The chemical problem at this site is to cover exposed nonpolar side chains while satisfying the charges and backbone groups that lie among them. The target is the sulfur carrier subunit of molybdopterin synthase from Rhodopirellula, and the binder is a nanobody of 122 residues.

Target sequence: MNEPRSIEVLLFAGASEAADGADRVIVQSHENTTASDLMKQLADQYAALAPLAQRSRLAIDQKYVSPSHVIQPGAEVALIPPVSGG

Starting design: AVQLQASGGGFVQPGGSLRLSCAASGFTSDIHITGWFRQAPGKEREFVSAIIRSGGSTYYADSVKGRFTISRDNSKNTVYLQMNSLRAEDTATYYCAALVVYYEDEYVRIYWGQGTQVTVSS

In silico complex, binder last:
Amino acid sequence: MNEPRSIEVLLFAGASEAADGADRVIVQSHENTTASDLMKQLADQYAALAPLAQRSRLAIDQKYVSPSHVIQPGAEVALIPPVSGG
Amino acid sequence: AVQLQASGGGFVQPGGSLRLSCAASGFTSDIHITGWFRQAPGKEREFVSAIIRSGGSTYYADSVKGRFTISRDNSKNTVYLQMNSLRAEDTATYYCAALVVYYEDEYVRIYWGQGTQVTVSS
């Protein structure tokens, strides 16, 4: 059963700038959302973030995860922008 | 681990200036982004500015563009926030934060310093 669920996504650097200085955004989602689902939902719900999201990664509880990773209740979610010139 | 020490806050009149410092110690070679956030009483924390180690790109919240300048001193592992033309709405506790990436372990961690108080009042 996929109950509605809001997921808080922390922002940093260029993502925060694109979000008018917000340090986080609330993404409307559902239970059993995967990392790939959440990224798509974030880009769909926050058009200003969509270009950066294509070049960014999600970190869940301080770790990069696979696209199929299911986001558990209470997990810390962050959008990590491009971090290097390499 | 990384430790961050934020300093340089104080009491200043509108139109004045302050320079905040964020000194990093520990395994600082893994820091990729250093930034500043602030939180005023009764308000949510908001982004202020960030600088990327590689290439030196800088980012600013719209509310501070043209007034604040972030910079980095390569010789001291220190990031500065020069705050000019200060206004009452800039009053907040300012926090520096560093995004650290441990490539071999796929870990990403954000370290936070203690806050430094900036008060802008006549």
């Amino acid at each position: 059963m996929n109950e509605p669920r809001s997921i808080e996504v922390l922002l940093f650097a260029g993502a925060s700038e694109a979000a008018d200085g917000a340090d986080r955004v609330i993404v409307q989602s559902h239970e059993n959302t995967t990392a790939s689902d959440l990224m798509k939902q974030l880009a769909d719900q926050y058009a200003a973030l969509a270009p950066l999201a294509q070049r960014s990664r999600l970190a869940i509880d301080q770790k990069y995860v696979s696209p199929s990773h299911v986001i558990q209740p209470g997990a810390e979610v962050a959008l990590i922008p491009p971090v290097s010139g390499g | 681990a990384v430790q961050l020490q934020a300093s340089g806050g104080g009491f200043v009149q509108p139109g004045g200036s302050l320079r905040l410092s964020c000194a990093a110690s520990g395994f600082t070679s893994d820091i990729h982004i250093t930034g500043w956030f602030r939180q005023a009483p009764g308000k949510e924390r908001e982004f202020v500015s960030a600088i990327i180690r590689s290439g030196g790109s800088t980012y600013y919240a719209d509310s501070v563009k043209g007034r604040f300048t972030i910079s980095r001193d390569n010789s001291k592992n220190t990031v500065y926030l020069q705050m000019n033309s200060l206004r009452a709405e800039d009053t907040a506790t300012y926090y520096c934060a560093a995004l650290v990436v441990y490539y071999e372990d796929e870990y990403v961690r954000i370290y936070w310093g203690q806050g430094t108080q900036v008060t802008v009042s006549s």

Residues are numbered sequentially along each chain, not by an antibody convention. All structures and changes in binding described here are computational predictions rather than experimental observations.

In the starting design, the binder's framework residue Phe47 and CDR2 residue Tyr59 lie against the target around Ala13 and Glu17, while binder Arg45 forms a salt bridge with target Asp23. CDR1 meets target Pro81 and Val83, near the C-terminal tail. CDR3 reaches from target Phe12 and Ile80 to the backbone of Gln62 and Tyr64.

## Mutant 1: Leu99→Val

The mutation under evaluation is Leu99→Val, and the resulting nanobody is predicted to bind far more tightly than the starting design. In CDR3, leucine touches target Phe12 and Ile80, whereas the shorter valine keeps only Phe12. Binder Ile110 takes over from Ile33 and Ala97 against that ring, and binder Ile52 reaches target Ala13. The smaller side chain may let the surrounding surfaces settle together. Val99 is carried forward.

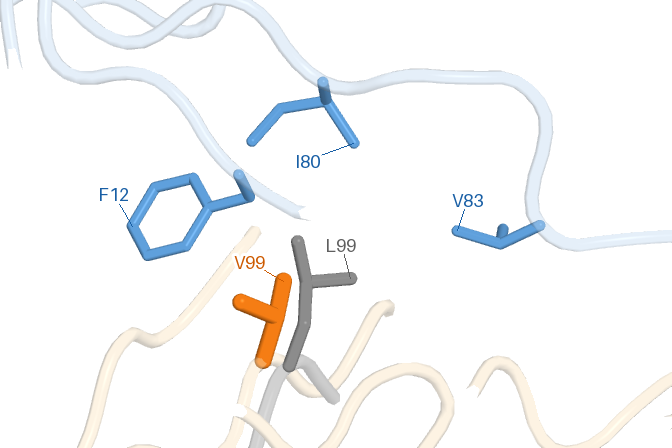
Leu99→Val, with the old side chain in gray, the new one in orange, and target Phe12, Ile80 and Val83 in blue. The close-ups each come from a single predicted structure, whose polar contacts are dashed; the text goes by what most predictions agree on, which may be fewer bonds.

## Mutant 2: Ile33→Met

Placed in the best design so far, Ile33→Met seems highly unfavorable to predicted binding. This CDR1 isoleucine rests on target Pro81 and Val83, but the mutant cannot be placed reliably on the target. A longer, more flexible chain may fit this spot poorly despite being nonpolar. Ile33 stays.

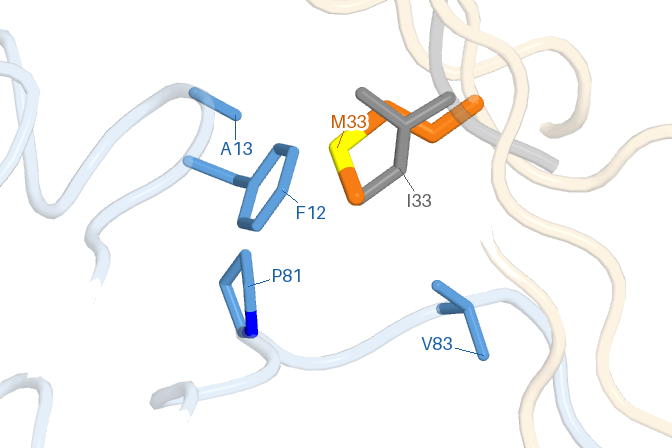
Ile33→Met, with target Phe12, Ala13, Pro81 and Val83.

## Mutant 3: Ile33→Val + Ser54→Met

Judged against the best design so far, the Ile33→Val + Ser54→Met mutant has a looser predicted hold. Valine retains target Pro81 but loses Val83. In CDR2, methionine gives up serine's hydrogen bonds to the backbone of target Gly85 and Gly86 and leans on Val83 instead. Either loss could be responsible, and neither mutation is kept.

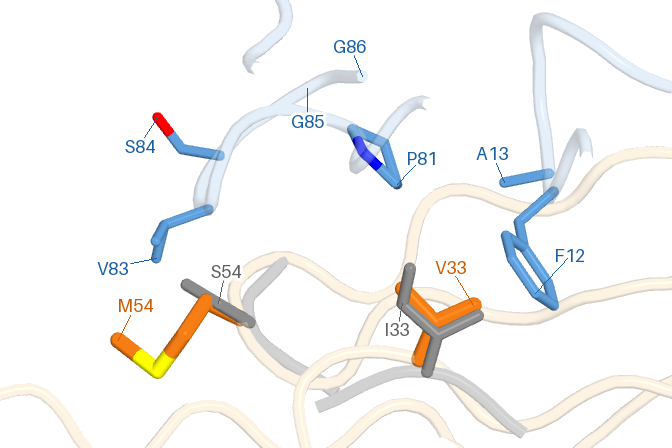
Ile33→Val + Ser54→Met, with target Pro81, Val83, Gly85 and Gly86.

## Mutant 4: Ile52→Tyr

Swapping in Ile52→Tyr is expected to leave a much weaker binder. The CDR2 isoleucine sits against target Ala13, and with tyrosine no dependable bound arrangement emerges. The ring may be difficult to accommodate here, so the design keeps isoleucine.

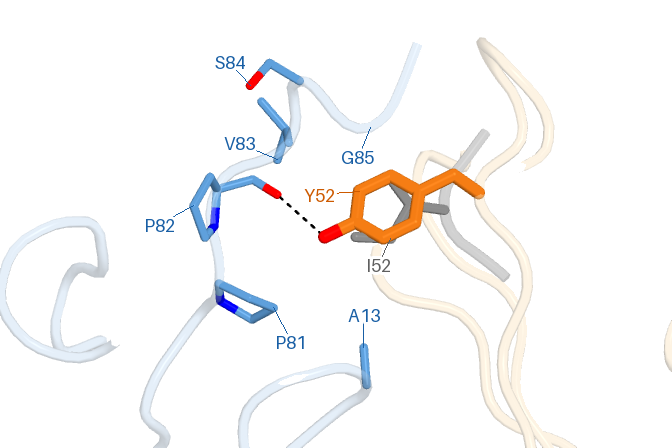
Ile52→Tyr, with target Ala13 and Pro81 through Gly85.

## Mutant 5: Ser54→Gln + Val108→Gln

Relative to the best design so far, Ser54→Gln + Val108→Gln greatly weakens the modelled association. Binder Val108, in CDR3, covers target Ala59, Tyr64 and Ile80 and pairs its backbone with that of Gln62. Glutamine would bring a polar amide onto this nonpolar patch, while the other mutation removes the serine that bonds to the target's tail. The mutant's position is uncertain, so both explanations are inferences. The pair is dropped.

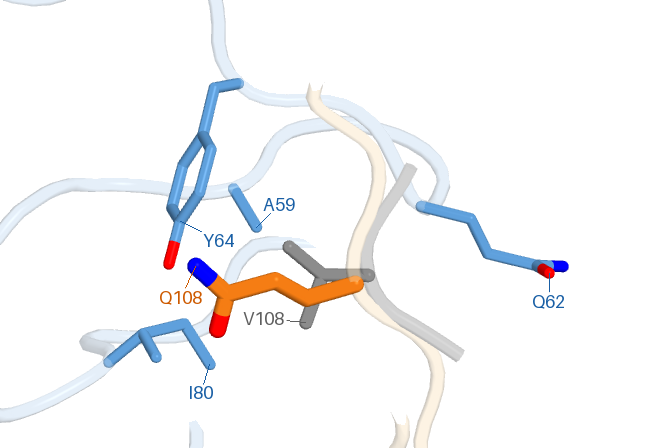
Val108→Gln laid onto the earlier design's pose, with target Ala59, Gln62, Tyr64 and Ile80.

## Mutant 6: Gly55→Ile + Glu106→Asp

Here Gly55→Ile + Glu106→Asp is evaluated, and the result is predicted to bind about as tightly as the best design so far. Binder position 55, in CDR2, only grazes the target's tail with either residue. In CDR3, aspartate loses glutamate's salt bridge to target Arg57 but preserves the packing and backbone hydrogen bond with Tyr64. The bridge may matter little, or a new bond from binder Ser54 to the backbone of target Val83 may compensate. The design is unchanged.

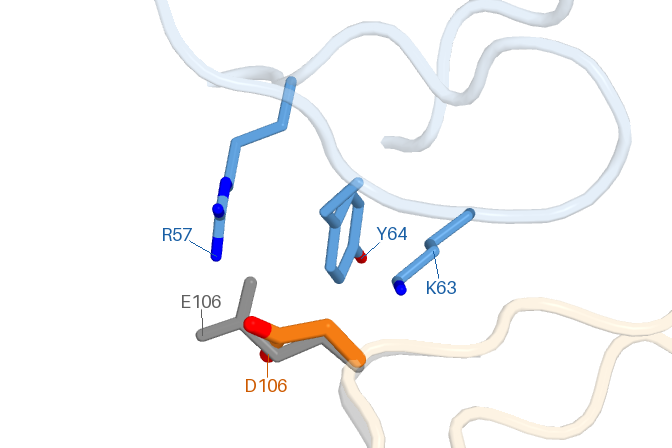
Glu106→Asp, with target Arg57, Lys63 and Tyr64.

## Mutant 7: Ser54→His + Val101→Ala

It seems that Ser54→His + Val101→Ala is very unfavorable to computed binding. Histidine forfeits serine's bonds to the target's tail, and alanine in CDR3 only brushes target Val83, where valine makes real contact. Binder Ile33 also leaves Val83. New hydrogen bonds from binder His32 to the backbone of target Pro81 and Pro82 apparently cannot make up the difference, and the pair is discarded.

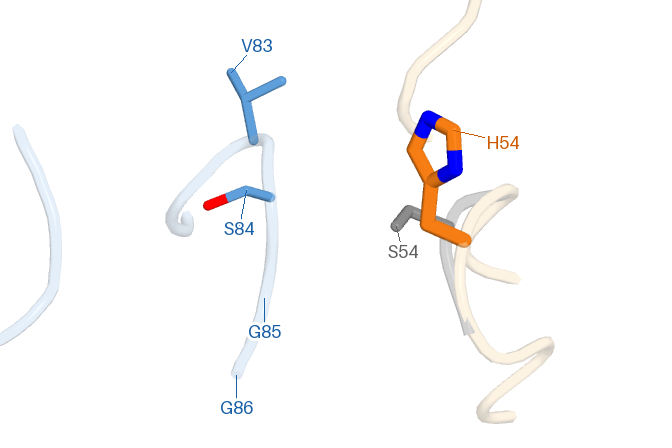
Ser54→His, with target Val83 through Gly86.

## Mutant 8: Ser54→Tyr + Val99→Met

Compared with the best design so far, the Ser54→Tyr + Val99→Met mutant's modelled grip is far looser. Tyrosine lies on target Ser84 and Gly85 without serine's hydrogen bonds. Methionine reaches target Phe12 and Ile80, as the original leucine does, and binder Ile52 loses target Ala13. This may reverse the benefit of a short residue at 99, although the two effects cannot be separated. Neither mutation is retained.

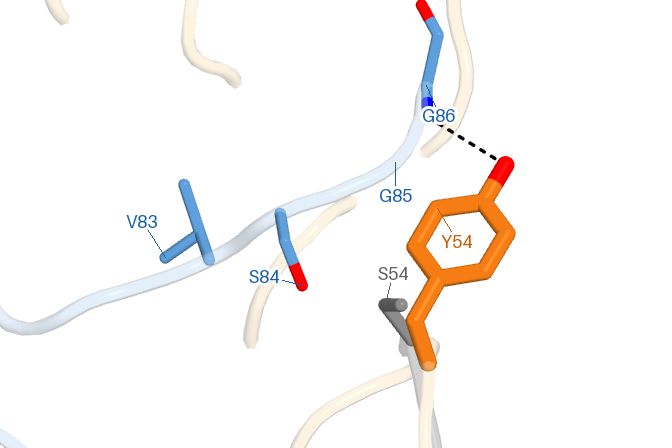
Ser54→Tyr, with target Val83 through Gly86.

## Mutant 9: His32→Tyr

Introducing His32→Tyr is predicted to give a weaker binder. The CDR1 histidine contacts target Val83. Tyrosine keeps that contact and adds Ile80, along with hydrogen bonds to the backbone of Pro81, Pro82 and Val83, while binder Ile33 loses its contact with Val83. This richer set of contacts does not readily explain the outcome. His32 stays.

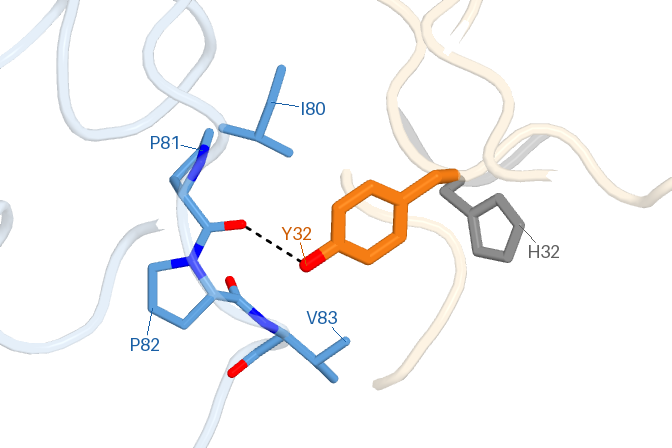
His32→Tyr, with target Ile80 through Val83.

## Mutant 10: Val101→Ile + Arg109→Pro

Relative to the best design so far, Val101→Ile + Arg109→Pro strengthens the predicted association. Binder residue 101 shifts from target Val83 to Tyr64. Proline gives up arginine's hydrogen bond and most of its contact with target Gln62, while binder Tyr107 moves from target Lys63 onto Gln62. Proline restricts the backbone and may steady CDR3, but either mutation could supply the gain. Both are carried forward.

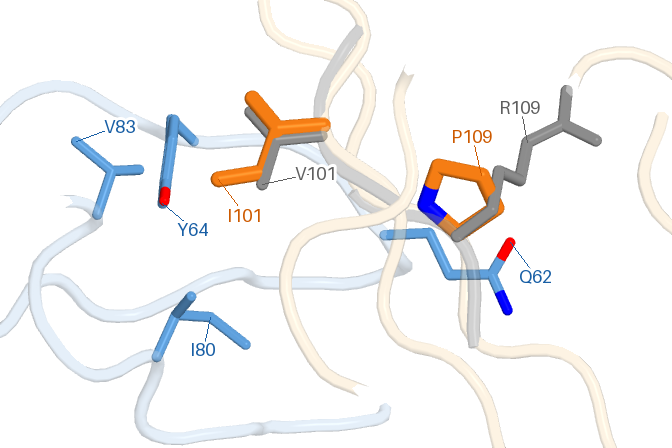
Val101→Ile + Arg109→Pro, with target Gln62, Tyr64, Ile80 and Val83.

## Mutant 11: Ile52→Tyr

Now Ile52→Tyr is evaluated alongside the altered CDR3, and the mutant is computed to bind far more loosely than the best design so far. Tyrosine keeps isoleucine's contact with target Ala13 and adds Gly85, so the contacts alone do not account for the decline. Ile52 is retained.

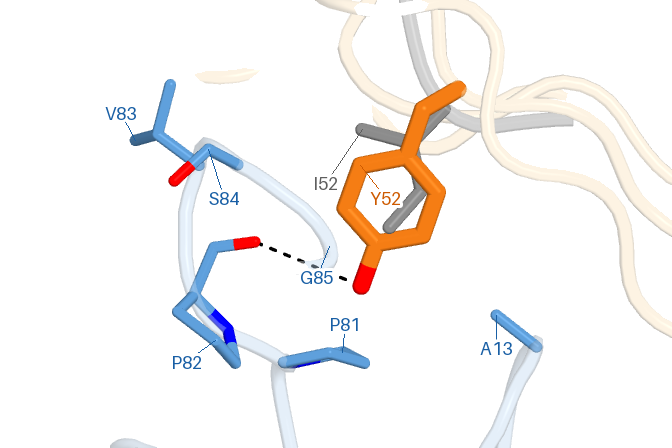
Ile52→Tyr, with target Ala13 and Pro81 through Gly85.

## Mutant 12: Tyr59→Lys + Val108→Tyr

In the best design so far, Tyr59→Lys + Val108→Tyr appears strongly unfavorable to predicted binding. No trustworthy complex is obtained. Lysine removes the broad ring that covers target Ala13, Gly14 and Glu17, and the new tyrosine may crowd the patch formed by target Ala59, Tyr64 and Ile80. Both are set aside.

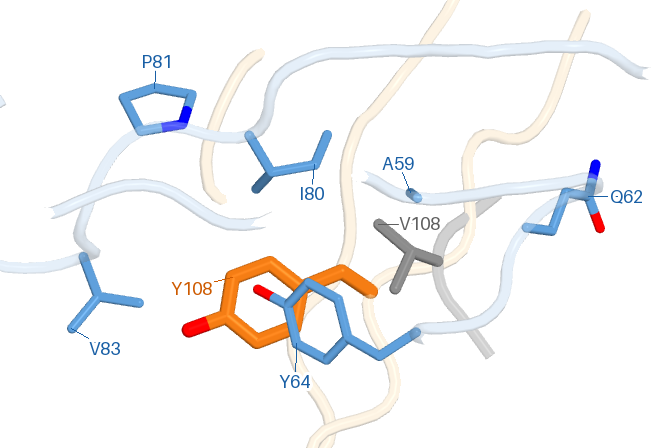
Val108→Tyr, with target Ala59, Gln62, Tyr64 and Ile80.

## Mutant 13: Ser57→Thr + Tyr107→Arg

Judged against the best design so far, the Ser57→Thr + Tyr107→Arg mutant has a firmer predicted hold. In CDR2, threonine loses serine's hydrogen bond to the backbone of target Gly85 and finds no lasting partner. Arginine only skims target Gln62 and Lys63, whereas tyrosine rests on Gln62, and binder Ile52 eases away from target Ala13. These losses leave the improvement unexplained. Both mutations are carried forward.

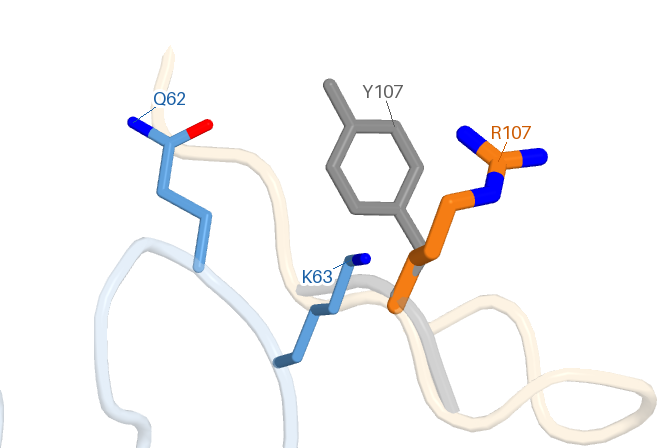
Tyr107→Arg, with target Gln62 and Lys63.

## Mutant 14: His32→Tyr + Pro109→Arg

Swapping in His32→Tyr + Pro109→Arg is expected to make the binder much weaker. Histidine by now bonds to the backbone of target Pro81, and tyrosine extends this bonding to Pro82 and Val83. Arginine recovers its hydrogen bond to target Gln62, but binder Val99 loses a contact it has regained with target Ile80. As in mutant 9, added hydrogen bonds bring no net benefit, perhaps because polar groups must shed water to form them. The pair is rejected.

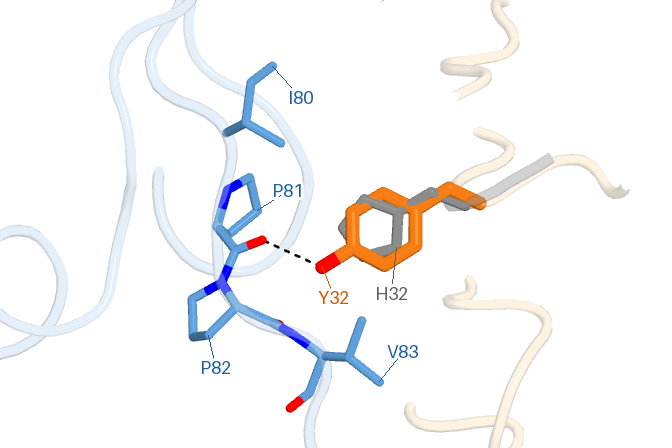
His32→Tyr, with target Ile80 through Val83.

## Mutant 15: Val99→Met + Val108→Phe

Relative to the best design so far, Val99→Met + Val108→Phe sharply weakens the computed association. Both valines touch target Ile80, with the first also against Phe12 and the second against Ala59 and Tyr64. Enlarging them together plausibly overfills this region, though the mutant's placement is too uncertain to show it. The valines stay.

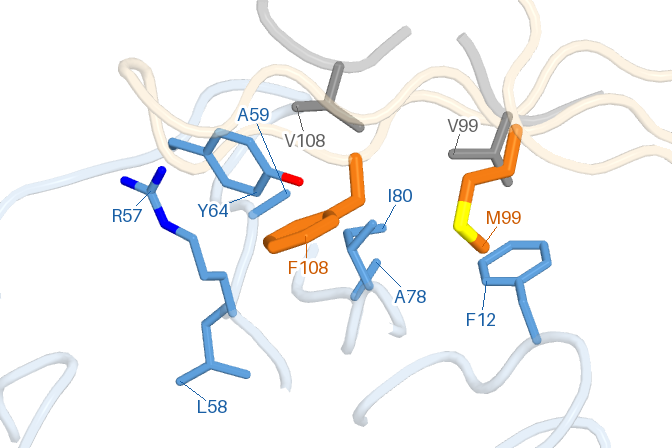
Val99→Met + Val108→Phe laid onto the earlier design's pose, with target Phe12, Ala59, Tyr64 and Ile80.

## Mutant 16: Ile52→Tyr

When Ile52→Tyr is evaluated with binder Thr57 and Arg107 present, the result is a looser predicted binder than the best design so far. Isoleucine now makes only glancing contact with target Ala13 and Val83. Tyrosine engages both and bonds to the backbone of Pro82, so the contacts again reveal no cause. The penalty is milder than before, but the mutation is not kept.

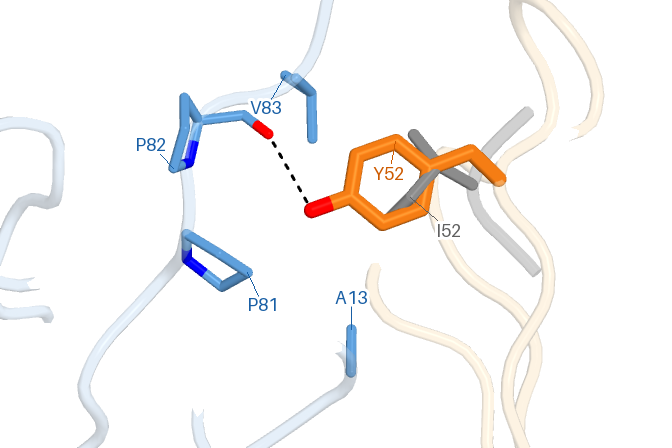
Ile52→Tyr, with target Ala13, Pro81, Pro82 and Val83.

## Mutant 17: Glu106→Gly + Arg107→Glu

It seems that Glu106→Gly + Arg107→Glu is of little consequence for predicted binding. Glycine loses the salt bridge to target Arg57 and the packing against Tyr64, yet retains the backbone hydrogen bond to Tyr64. Binder residue 107 stays at the fringe with either charge. Together with mutant 6, this suggests that the side chain at 106 contributes little. The design is unchanged.

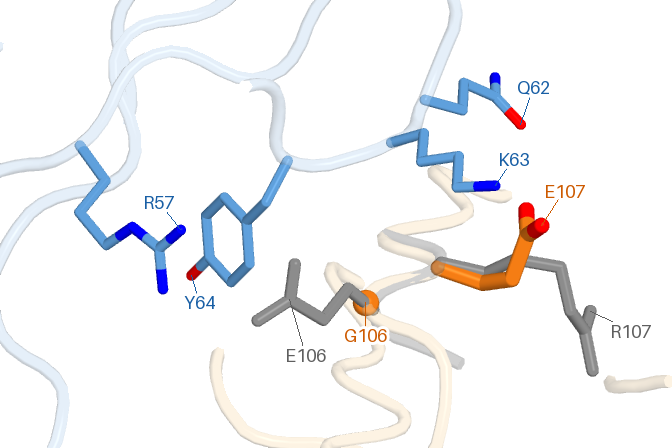
Glu106→Gly + Arg107→Glu, with target Arg57, Gln62, Lys63 and Tyr64.

## Mutant 18: Glu106→Met + Val108→Pro

Against the best design so far, the Glu106→Met + Val108→Pro mutant's modelled hold is far looser. Its bound geometry is unresolved. Proline lacks an amide hydrogen and could disrupt the backbone pairing that valine makes with target Gln62. Methionine cannot form the salt bridge to target Arg57, but earlier tolerance of that loss makes proline the likelier cause. Neither is kept.

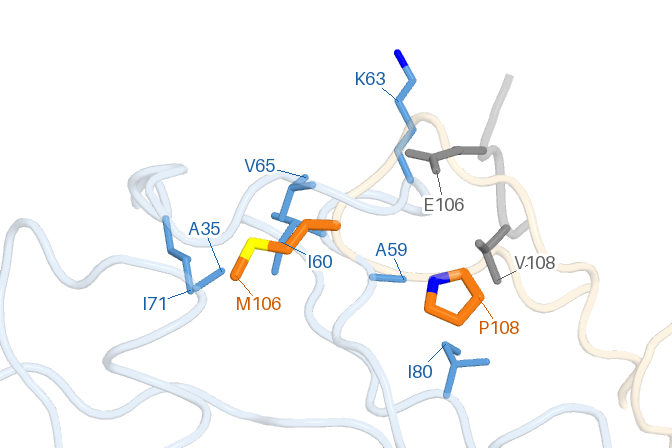
Glu106→Met + Val108→Pro laid onto the earlier design's pose, with target Ala59, Lys63 and Ile80.

## Mutant 19: Tyr59→Glu + Arg107→Gly

Introducing Tyr59→Glu + Arg107→Gly is predicted to leave a much weaker binder. The mutant has no well-defined position on the target. Glutamate replaces the ring covering target Ala13, Gly14 and Glu17 with a charge that Glu17 may repel, while glycine may make CDR3 more mobile. The pair is dropped.

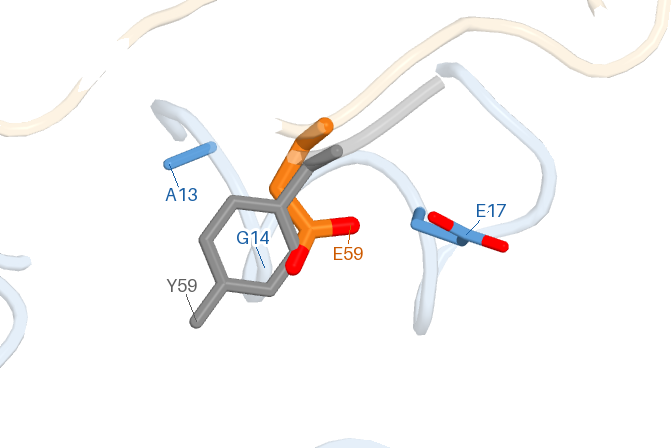
Tyr59→Glu, with target Ala13, Gly14 and Glu17.

## What the target asks of a binder

The best design overall is mutant 13, which carries Ser57→Thr + Leu99→Val + Val101→Ile + Tyr107→Arg + Arg109→Pro. It is predicted to bind far better than the starting design, and its interface is modelled with confidence.

Final sequence: AVQLQASGGGFVQPGGSLRLSCAASGFTSDIHITGWFRQAPGKEREFVSAIIRSGGTTYYADSVKGRFTISRDNSKNTVYLQMNSLRAEDTATYYCAAVVIYYEDERVPIYWGQGTQVTVSS

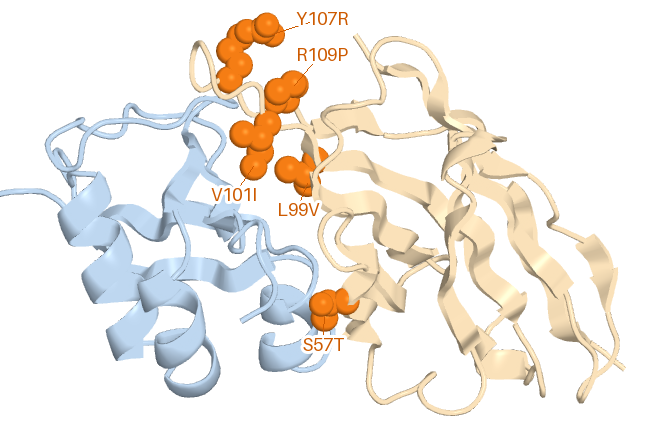
The final complex, with the target in pale blue, the binder in pale orange, and side chains that differ from the start as orange spheres.

The predictions favor compact, branched nonpolar side chains on the binder: Val99 against target Phe12 and Ile80, Val108 against target Ala59, Tyr64 and Ile80, and Ile33 against target Ala13 and Pro81. Of the retained mutations, only Val99 has its benefit isolated. The favored designs also keep an aromatic ring at binder position 59 and preserve backbone pairing from binder positions 106 and 108 to target Tyr64 and Gln62. Binder Phe37, Arg45 and Phe47 supply framework contacts whose importance is untested.

The binder's side chains at 106 and 107 appear more negotiable, while Ile101 with Pro109, and Thr57 with Arg107, are favored as pairs. The predictions argue against tyrosine at 32 or 52 and methionine at 33. On the less direct evidence of double mutants, they also discourage larger residues at 54 or 99, a charge at 59, and a polar, aromatic or proline residue at 108. At this site, they tend to reward modest side chains that fit over larger ones that add contacts.